# Shaping an antibody against a KTSC domain-containing protein

The target is a KTSC domain-containing protein from Alphaproteobacteria.

Target sequence: MEARIDTKEKWRNTMDRYPVTSSNLAEVGYDPELETLEVQFKSGGVYQYFNVTAVMYERLMSADSLGRYFNKEIKGHYPEAKL

Starting antibody Fv, with heavy (HC) and light (LC) chains each numbered sequentially: VH: QVQLQESGPGLVKPSETLSLTCTVSGGSISDPKYAWGWIRQPPGKGLEWIGSIFSDGSTKYNPSLKSRVTISVDTSKNQFSLKMNSMTAADTAVYYCARILVYPGGYRRTRYFGNLDYWGQGTLVTVSS VL: QSALTQPPSVSGAPGQRVAISCTGSSANIGRKYAVHWYQQLPRTAPKLLIYGGSARPSGVPDRFSGSQSGTSASLVITGLQPEDEADYFCQSYDSSSSSVVFGTGTKVTVL

Computed backbone of the complex, before any changes:
Amino acid sequence: MEARIDTKEKWRNTMDRYPVTSSNLAEVGYDPELETLEVQFKSGGVYQYFNVTAVMYERLMSADSLGRYFNKEIKGHYPEAKL
Amino acid sequence: QVQLQESGPGLVKPSETLSLTCTVSGGSISDPKYAWGWIRQPPGKGLEWIGSIFSDGSTKYNPSLKSRVTISVDTSKNQFSLKMNSMTAADTAVYYCARILVYPGGYRRTRYFGNLDYWGQGTLVTVSS
Amino acid sequence: QSALTQPPSVSGAPGQRVAISCTGSSANIGRKYAVHWYQQLPRTAPKLLIYGGSARPSGVPDRFSGSQSGTSASLVITGLQPEDEADYFCQSYDSSSSSVVFGTGTKVTVL
């Protein structure tokens, strides 16, 4: 698995992420100082969402469905970048 | 609904070891979104965090208590436990277990603790001869 | 030994406004760690009242509000009610000790 040798340099510009239970989202990371949410989707894409406050992050993590909350309240409502 | 319930003896003799268990229902102790903590409150006094355990079994402890505290998890029973050695009268308190939101830390921080959204009802532990 | 400092007590008549300060340091609130607040009614467990500096869990009335700035935070209760008589604790994370830290606690008395 030669990909594991090179992934260390690929990941120095991404956050630590943790698995979540969701039909759409695989992993979520958050940096409170930068107010930046990072999401890895089960489809494979990794996106950052900017100006996401700690309040919004805590509401997301407390929601009954992370995927539904994300789609309703975050996706399309915040500046984003695909990584 | 997540519920937490402390269990263990209410009376402990000086120098002995306190052993408490917290049983979690309505949610999984293995969920990496959360850590599981112990907090105590001496009668009429404030809250003191004792320590917490992450879903992967790693722990963090209050530095003032670290030398005599062990927190562990039993995933098959959906429980986590506290052992505190060398109990004295100063350790008399209500002991609470709680669920703690874990922050991933982003770029420049390790994982850390957020709010405590579910608490057990508490169990009074008296240290007396 | 890192505790957040709160006044020991505050009081107000029904309908009045009370404010509870929570003062920390550059190792906790000053590093932008969120401040959370707990209400503890007599002989009960603490209950999460405010999280993330200002958010209210479902069921918490909007007369409770929170804010944080710099190394400090504040809980404000407007329209004070007899049932608000309780102890109130702030809480944050402290990077220097890698610890959950609580405030010293404030008893709110309704006159």

Every structure and every shift in binding here is a prediction, not a measurement.

## The tip of HC CDR3

What is your call on HC G105S: keep, cut, or indifferent? Cut; predicted binding worsens. In the parent, meaning the best design so far, this glycine grazes target Y30 and D31. With serine, the antibody cannot be placed reliably, so perhaps the loop needs glycine's small size or flexibility.

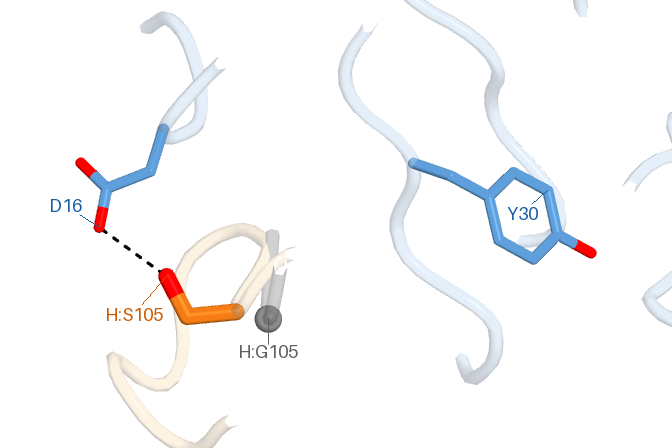
HC G105S beside target D16 and Y30, with the old side chain gray, the new one orange and target residues blue. Only one of the repeated predictions is pictured each time, with dashes for its possible hydrogen bonds; the text counts only contacts that most of the models share.

Is binding lost with HC G106N? Yes, predicted binding declines sharply. The glycine's backbone hydrogen-bonds to the backbone of target Y30, whereas the asparagine design has no dependable binding position. Such a close approach may leave little room for a side chain.

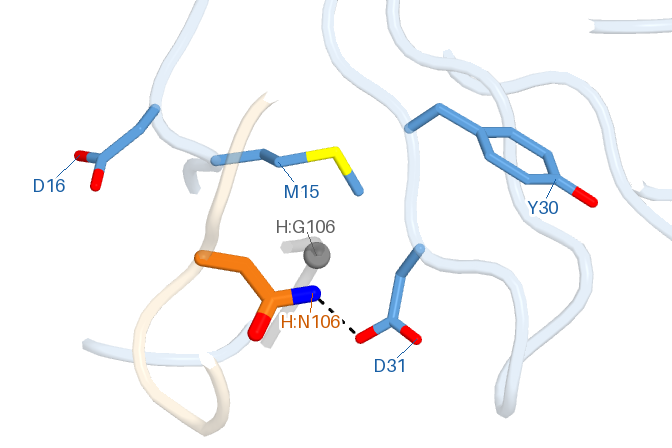
HC G106N with target M15, D16, Y30 and D31.

## The LC loops

Up, down, or flat: where does LC Y33S send binding? Up, by prediction, and this design becomes the parent. The CDR1 tyrosine has no lasting target contact, and serine only brushes target A54. Elsewhere, LC R31 gains a salt bridge to target E35, and HC P32 and Y103 settle against target Y18 and A54, respectively. HC K33 loses a hydrogen bond to target M61, and HC R111 its packing against target Y18. Removing an idle ring may let the neighbors fit better.

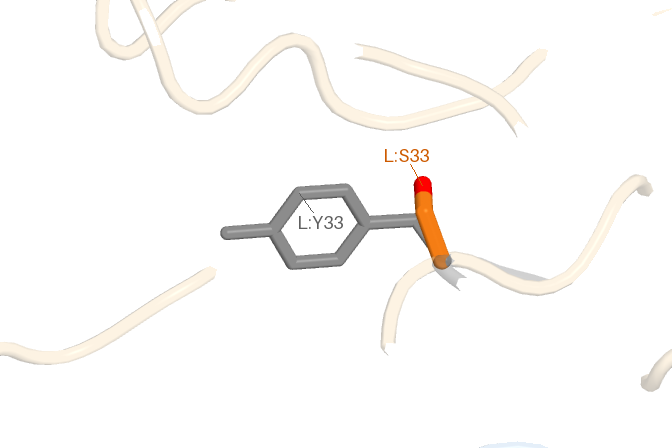
LC Y33S, with the old binder laid onto the new pose.

If LC K32R were made, would the antibody lose grip? No, its modelled grip stays about the same, and the parent stands. Both side chains reach from CDR1 to lie against target E33 and form a salt bridge, suggesting that either positive group serves.

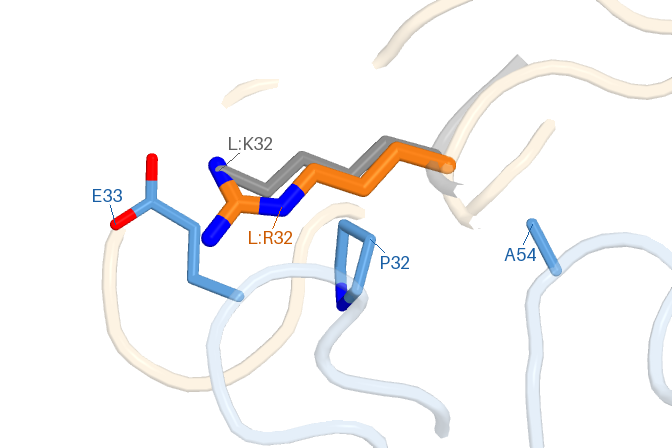
LC K32R with target P32, E33 and A54.

Keep, cut, or indifferent on LC S58N? Indifferent; computed binding is essentially flat, so serine stays. Asparagine turns a glancing CDR2 contact with target D64 into a hydrogen bond. That bond may merely replace one with water.

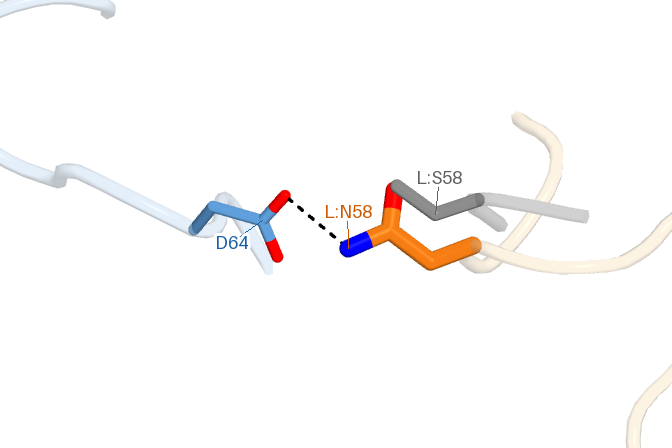
LC S58N with target D64.

## HC CDR3 and the LC framework

Does HC F113Y+L116F cost binding? Yes, predicted binding falls steeply. Neither CDR3 position holds the target before or after, yet the salt bridges from LC R31 to target E35 and LC K32 to target E33 disappear. The larger side chains may disturb how the antibody's chains fit together, though neither change can be blamed individually.

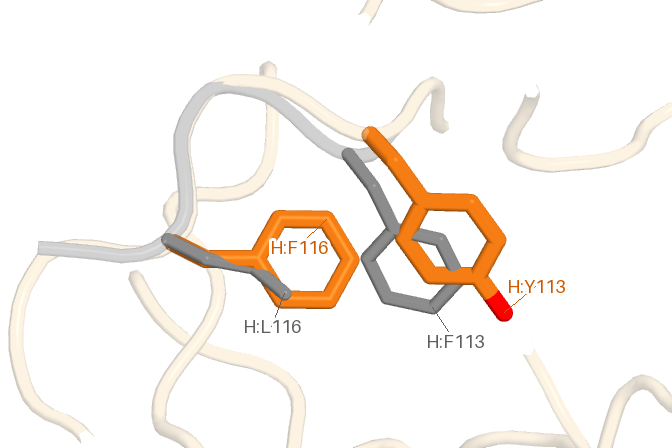
The side chains changed in HC F113Y+L116F.

Does binding go up, down, or stay flat with HC G105F? Down, in the prediction. Where glycine skims target Y30, phenylalanine presses against target Y30, P32, A54 and Y57. The antibody shifts, making some new contacts but pulling HC P32 off target Y18 and HC L101 off target E58. Accommodating the ring seems to cost more than its packing returns.

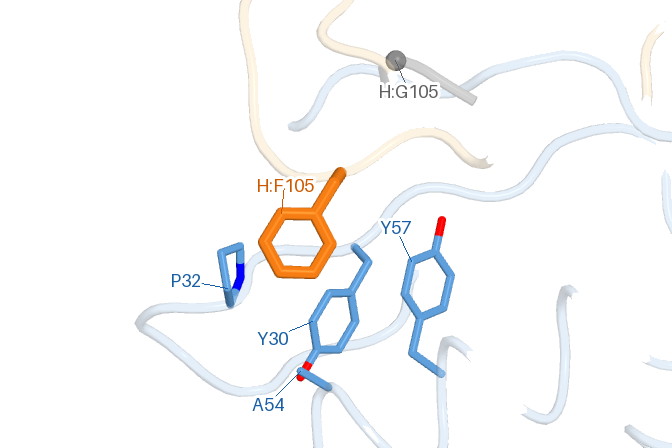
HC G105F with target Y30, P32, A54 and Y57, the old binder overlaid on the new pose.

Would HC R109G loosen the antibody's grip? No, its grip is expected to tighten, and this design is the new parent. Arginine lies against target D16 in a salt bridge, while glycine makes no persistent contact. LC R31 picks up packing against target T53, and HC K33 leaves target M61. These contacts do not readily explain the gain; a more flexible loop is one possibility.

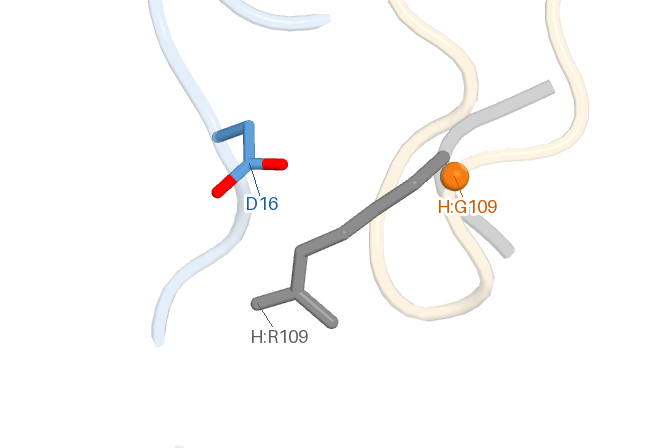
HC R109G with target D16.

What is your call on LC Y51R: keep, cut, or indifferent? Cut; modelled binding is much worse. This framework tyrosine rests against target helix residues E58, R59 and S62 and hydrogen-bonds to the backbone of S62. Arginine keeps the contacts with target S62 and adds a hydrogen bond there, but abandons the other two residues. A broad ring appears to cover this helix better than a flexible, charged chain.

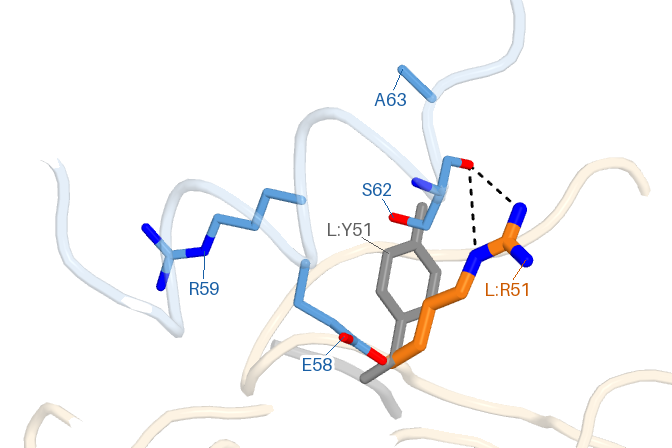
LC Y51R with target E58, R59, S62 and A63.

Is binding lost with HC G106P? Yes, the predicted loss is large. The parent's backbone bond to target Y30 gives way to a complex with no trustworthy arrangement. Proline restricts the backbone and lacks an amide hydrogen, but asparagine also fares badly here, which points to a need for glycine itself.

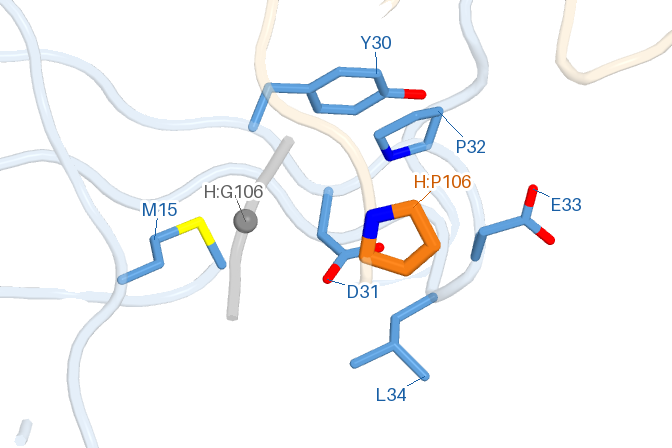
HC G106P laid onto the parent's pose, with target M15 and Y30 through L34.

Up, down, or flat: how does HC G105Y affect binding? Far down, as computed. In this parent, HC G105 shares a backbone hydrogen bond with target Y30. Tyrosine trades it for packing against target Y30 and P32, while HC Y103 loses target Y30 and HC K33 loses target Y18 and P19. Since even serine is unfavorable, backbone freedom may matter alongside size.

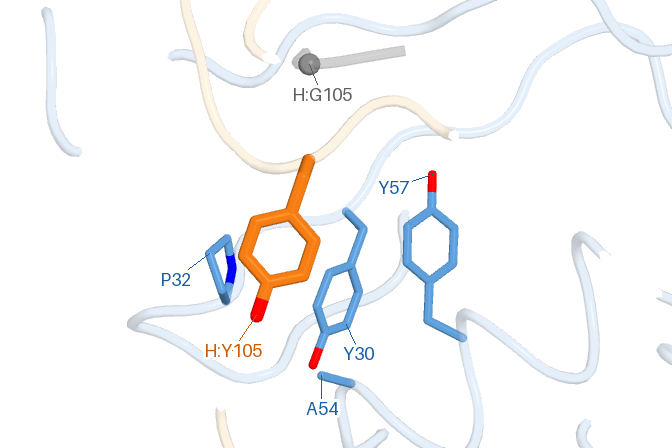
HC G105Y with target Y30, P32, A54 and Y57, the old binder overlaid on the new pose.

Would a design with HC V102T + LC Y51D lose grip? Yes, its predicted grip loosens greatly. Threonine gives up valine's faint contacts with target Y18 and Y57, and aspartate retains none of tyrosine's helix contacts. The antibody moves, and HC L101 leaves target E58 and M61. Losing the ring is a plausible cause, given LC Y51R, but the two changes are not tested separately.

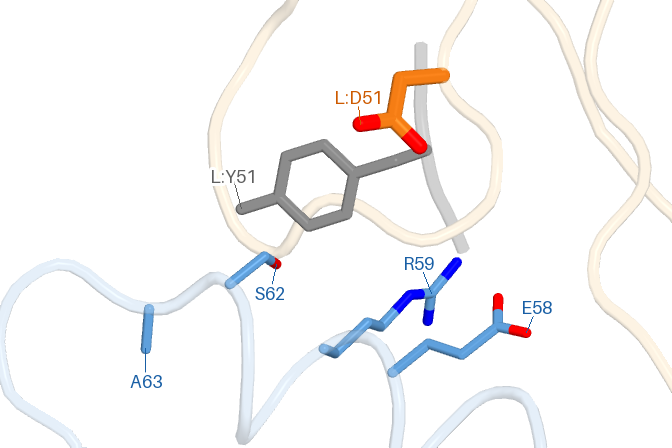
LC Y51D with target E58, R59, S62 and A63.

Keep, cut, or indifferent on HC R111F? Cut; expected binding worsens markedly. This CDR3 arginine only grazes target Y18, and phenylalanine finds no stable partner. HC L101 stops packing against target E58, as does LC K32 against target E33. The faint direct contact cannot explain so large a drop, so arginine may support the loop's shape.

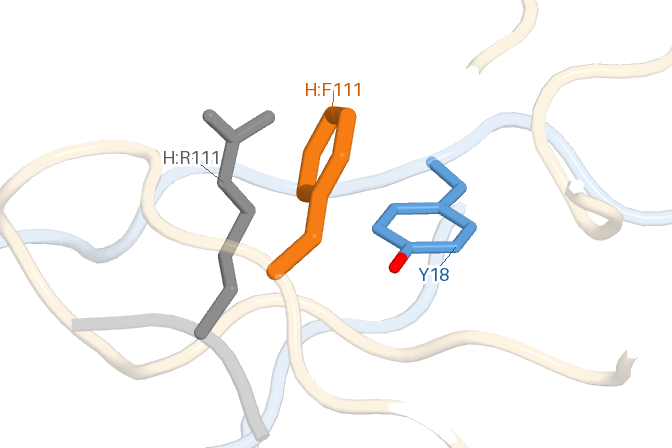
HC R111F with target Y18.

## HC CDR3 and LC CDR1

Does HC L101N + LC S33F cost binding? Yes, computed binding declines severely. In the parent, leucine nestles against target E58 and M61, and serine lightly meets target A54. The new design cannot be positioned with confidence. Making a hydrophobic contact polar could be responsible, as could restoring a ring at LC 33.

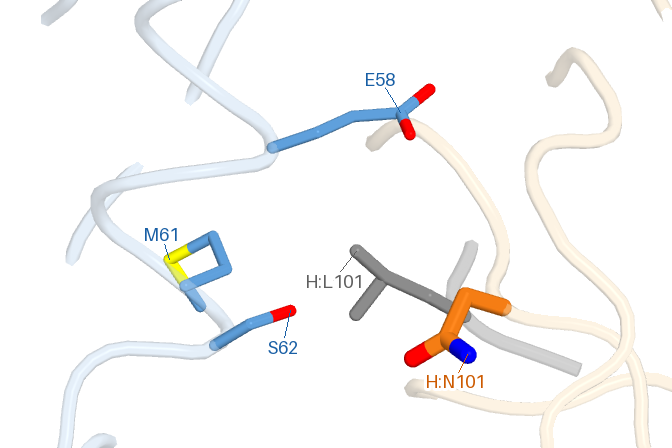
HC L101N with target E58, M61 and S62.

Up, down, or flat for binding with LC G30I? Down by a wide margin, in the prediction. Glycine just reaches target V55, and isoleucine leaves the complex too uncertain to read contacts from. A branched side chain may distort the loop that carries LC R31 and K32.

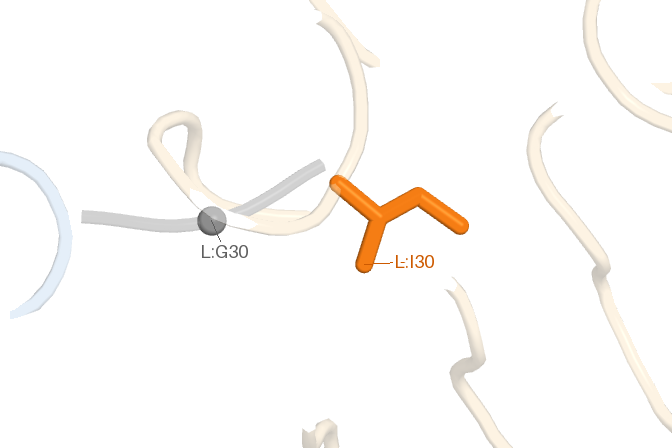
LC G30I laid onto the parent's pose.

If HC V102S+T110R were made, would the antibody lose grip? No, its modelled grip tightens, and both changes are kept. Valine only brushes target Y18 and Y57, whereas serine hydrogen-bonds to Y18 through both backbone and side chain. Arginine lightly touches target E33, where threonine has no regular contact.

The backbones of HC P32 and Y103 also gain bonds to target Y18. HC G106 switches its backbone partner from target Y30 to D16, and HC K33 loses its bond to target P19. The polar network around target Y18 may explain the gain, but the credit belongs to the pair.

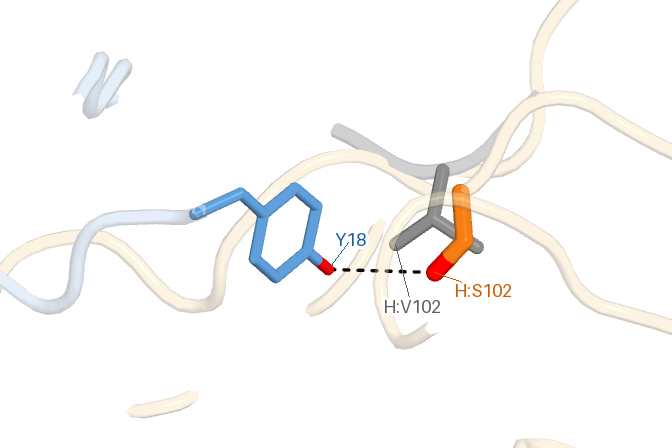
HC V102S with target Y18.

## The whole interface

The best design overall carries LC Y33S and HC V102S+R109G+T110R, and is predicted to bind far better than the starting antibody.

Final sequence: VH: QVQLQESGPGLVKPSETLSLTCTVSGGSISDPKYAWGWIRQPPGKGLEWIGSIFSDGSTKYNPSLKSRVTISVDTSKNQFSLKMNSMTAADTAVYYCARILSYPGGYRGRRYFGNLDYWGQGTLVTVSS VL: QSALTQPPSVSGAPGQRVAISCTGSSANIGRKSAVHWYQQLPRTAPKLLIYGGSARPSGVPDRFSGSQSGTSASLVITGLQPEDEADYFCQSYDSSSSSVVFGTGTKVTVL

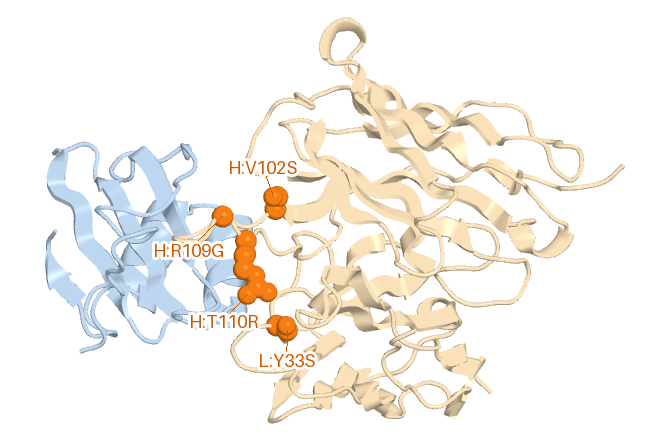
The final complex, with the target pale blue, the binder pale orange and side chains that differ from the start as orange spheres.

The predictions favor an interface centered on HC CDR3. Hydrophobic HC L101 meets target M61, the rings of HC Y103 and P104 lie against target Y57, and HC Y107 covers target T14, M15 and L34. Glycine is preferred at HC 105, 106 and 109, and a small, polar serine at HC 102 does well alongside arginine at HC 110.

On the LC, they favor tyrosine at 51 against the target helix, positive side chains at 31 and 32 facing target E35 and E33, and small residues at 30 and 33.

They disfavor adding side chains at HC 105, HC 106 or LC 30, and trading LC Y51 for a charged residue. They also argue against an aromatic ring at HC 111 or enlarging HC 113 and 116 together, even though those positions have little or no contact with the target.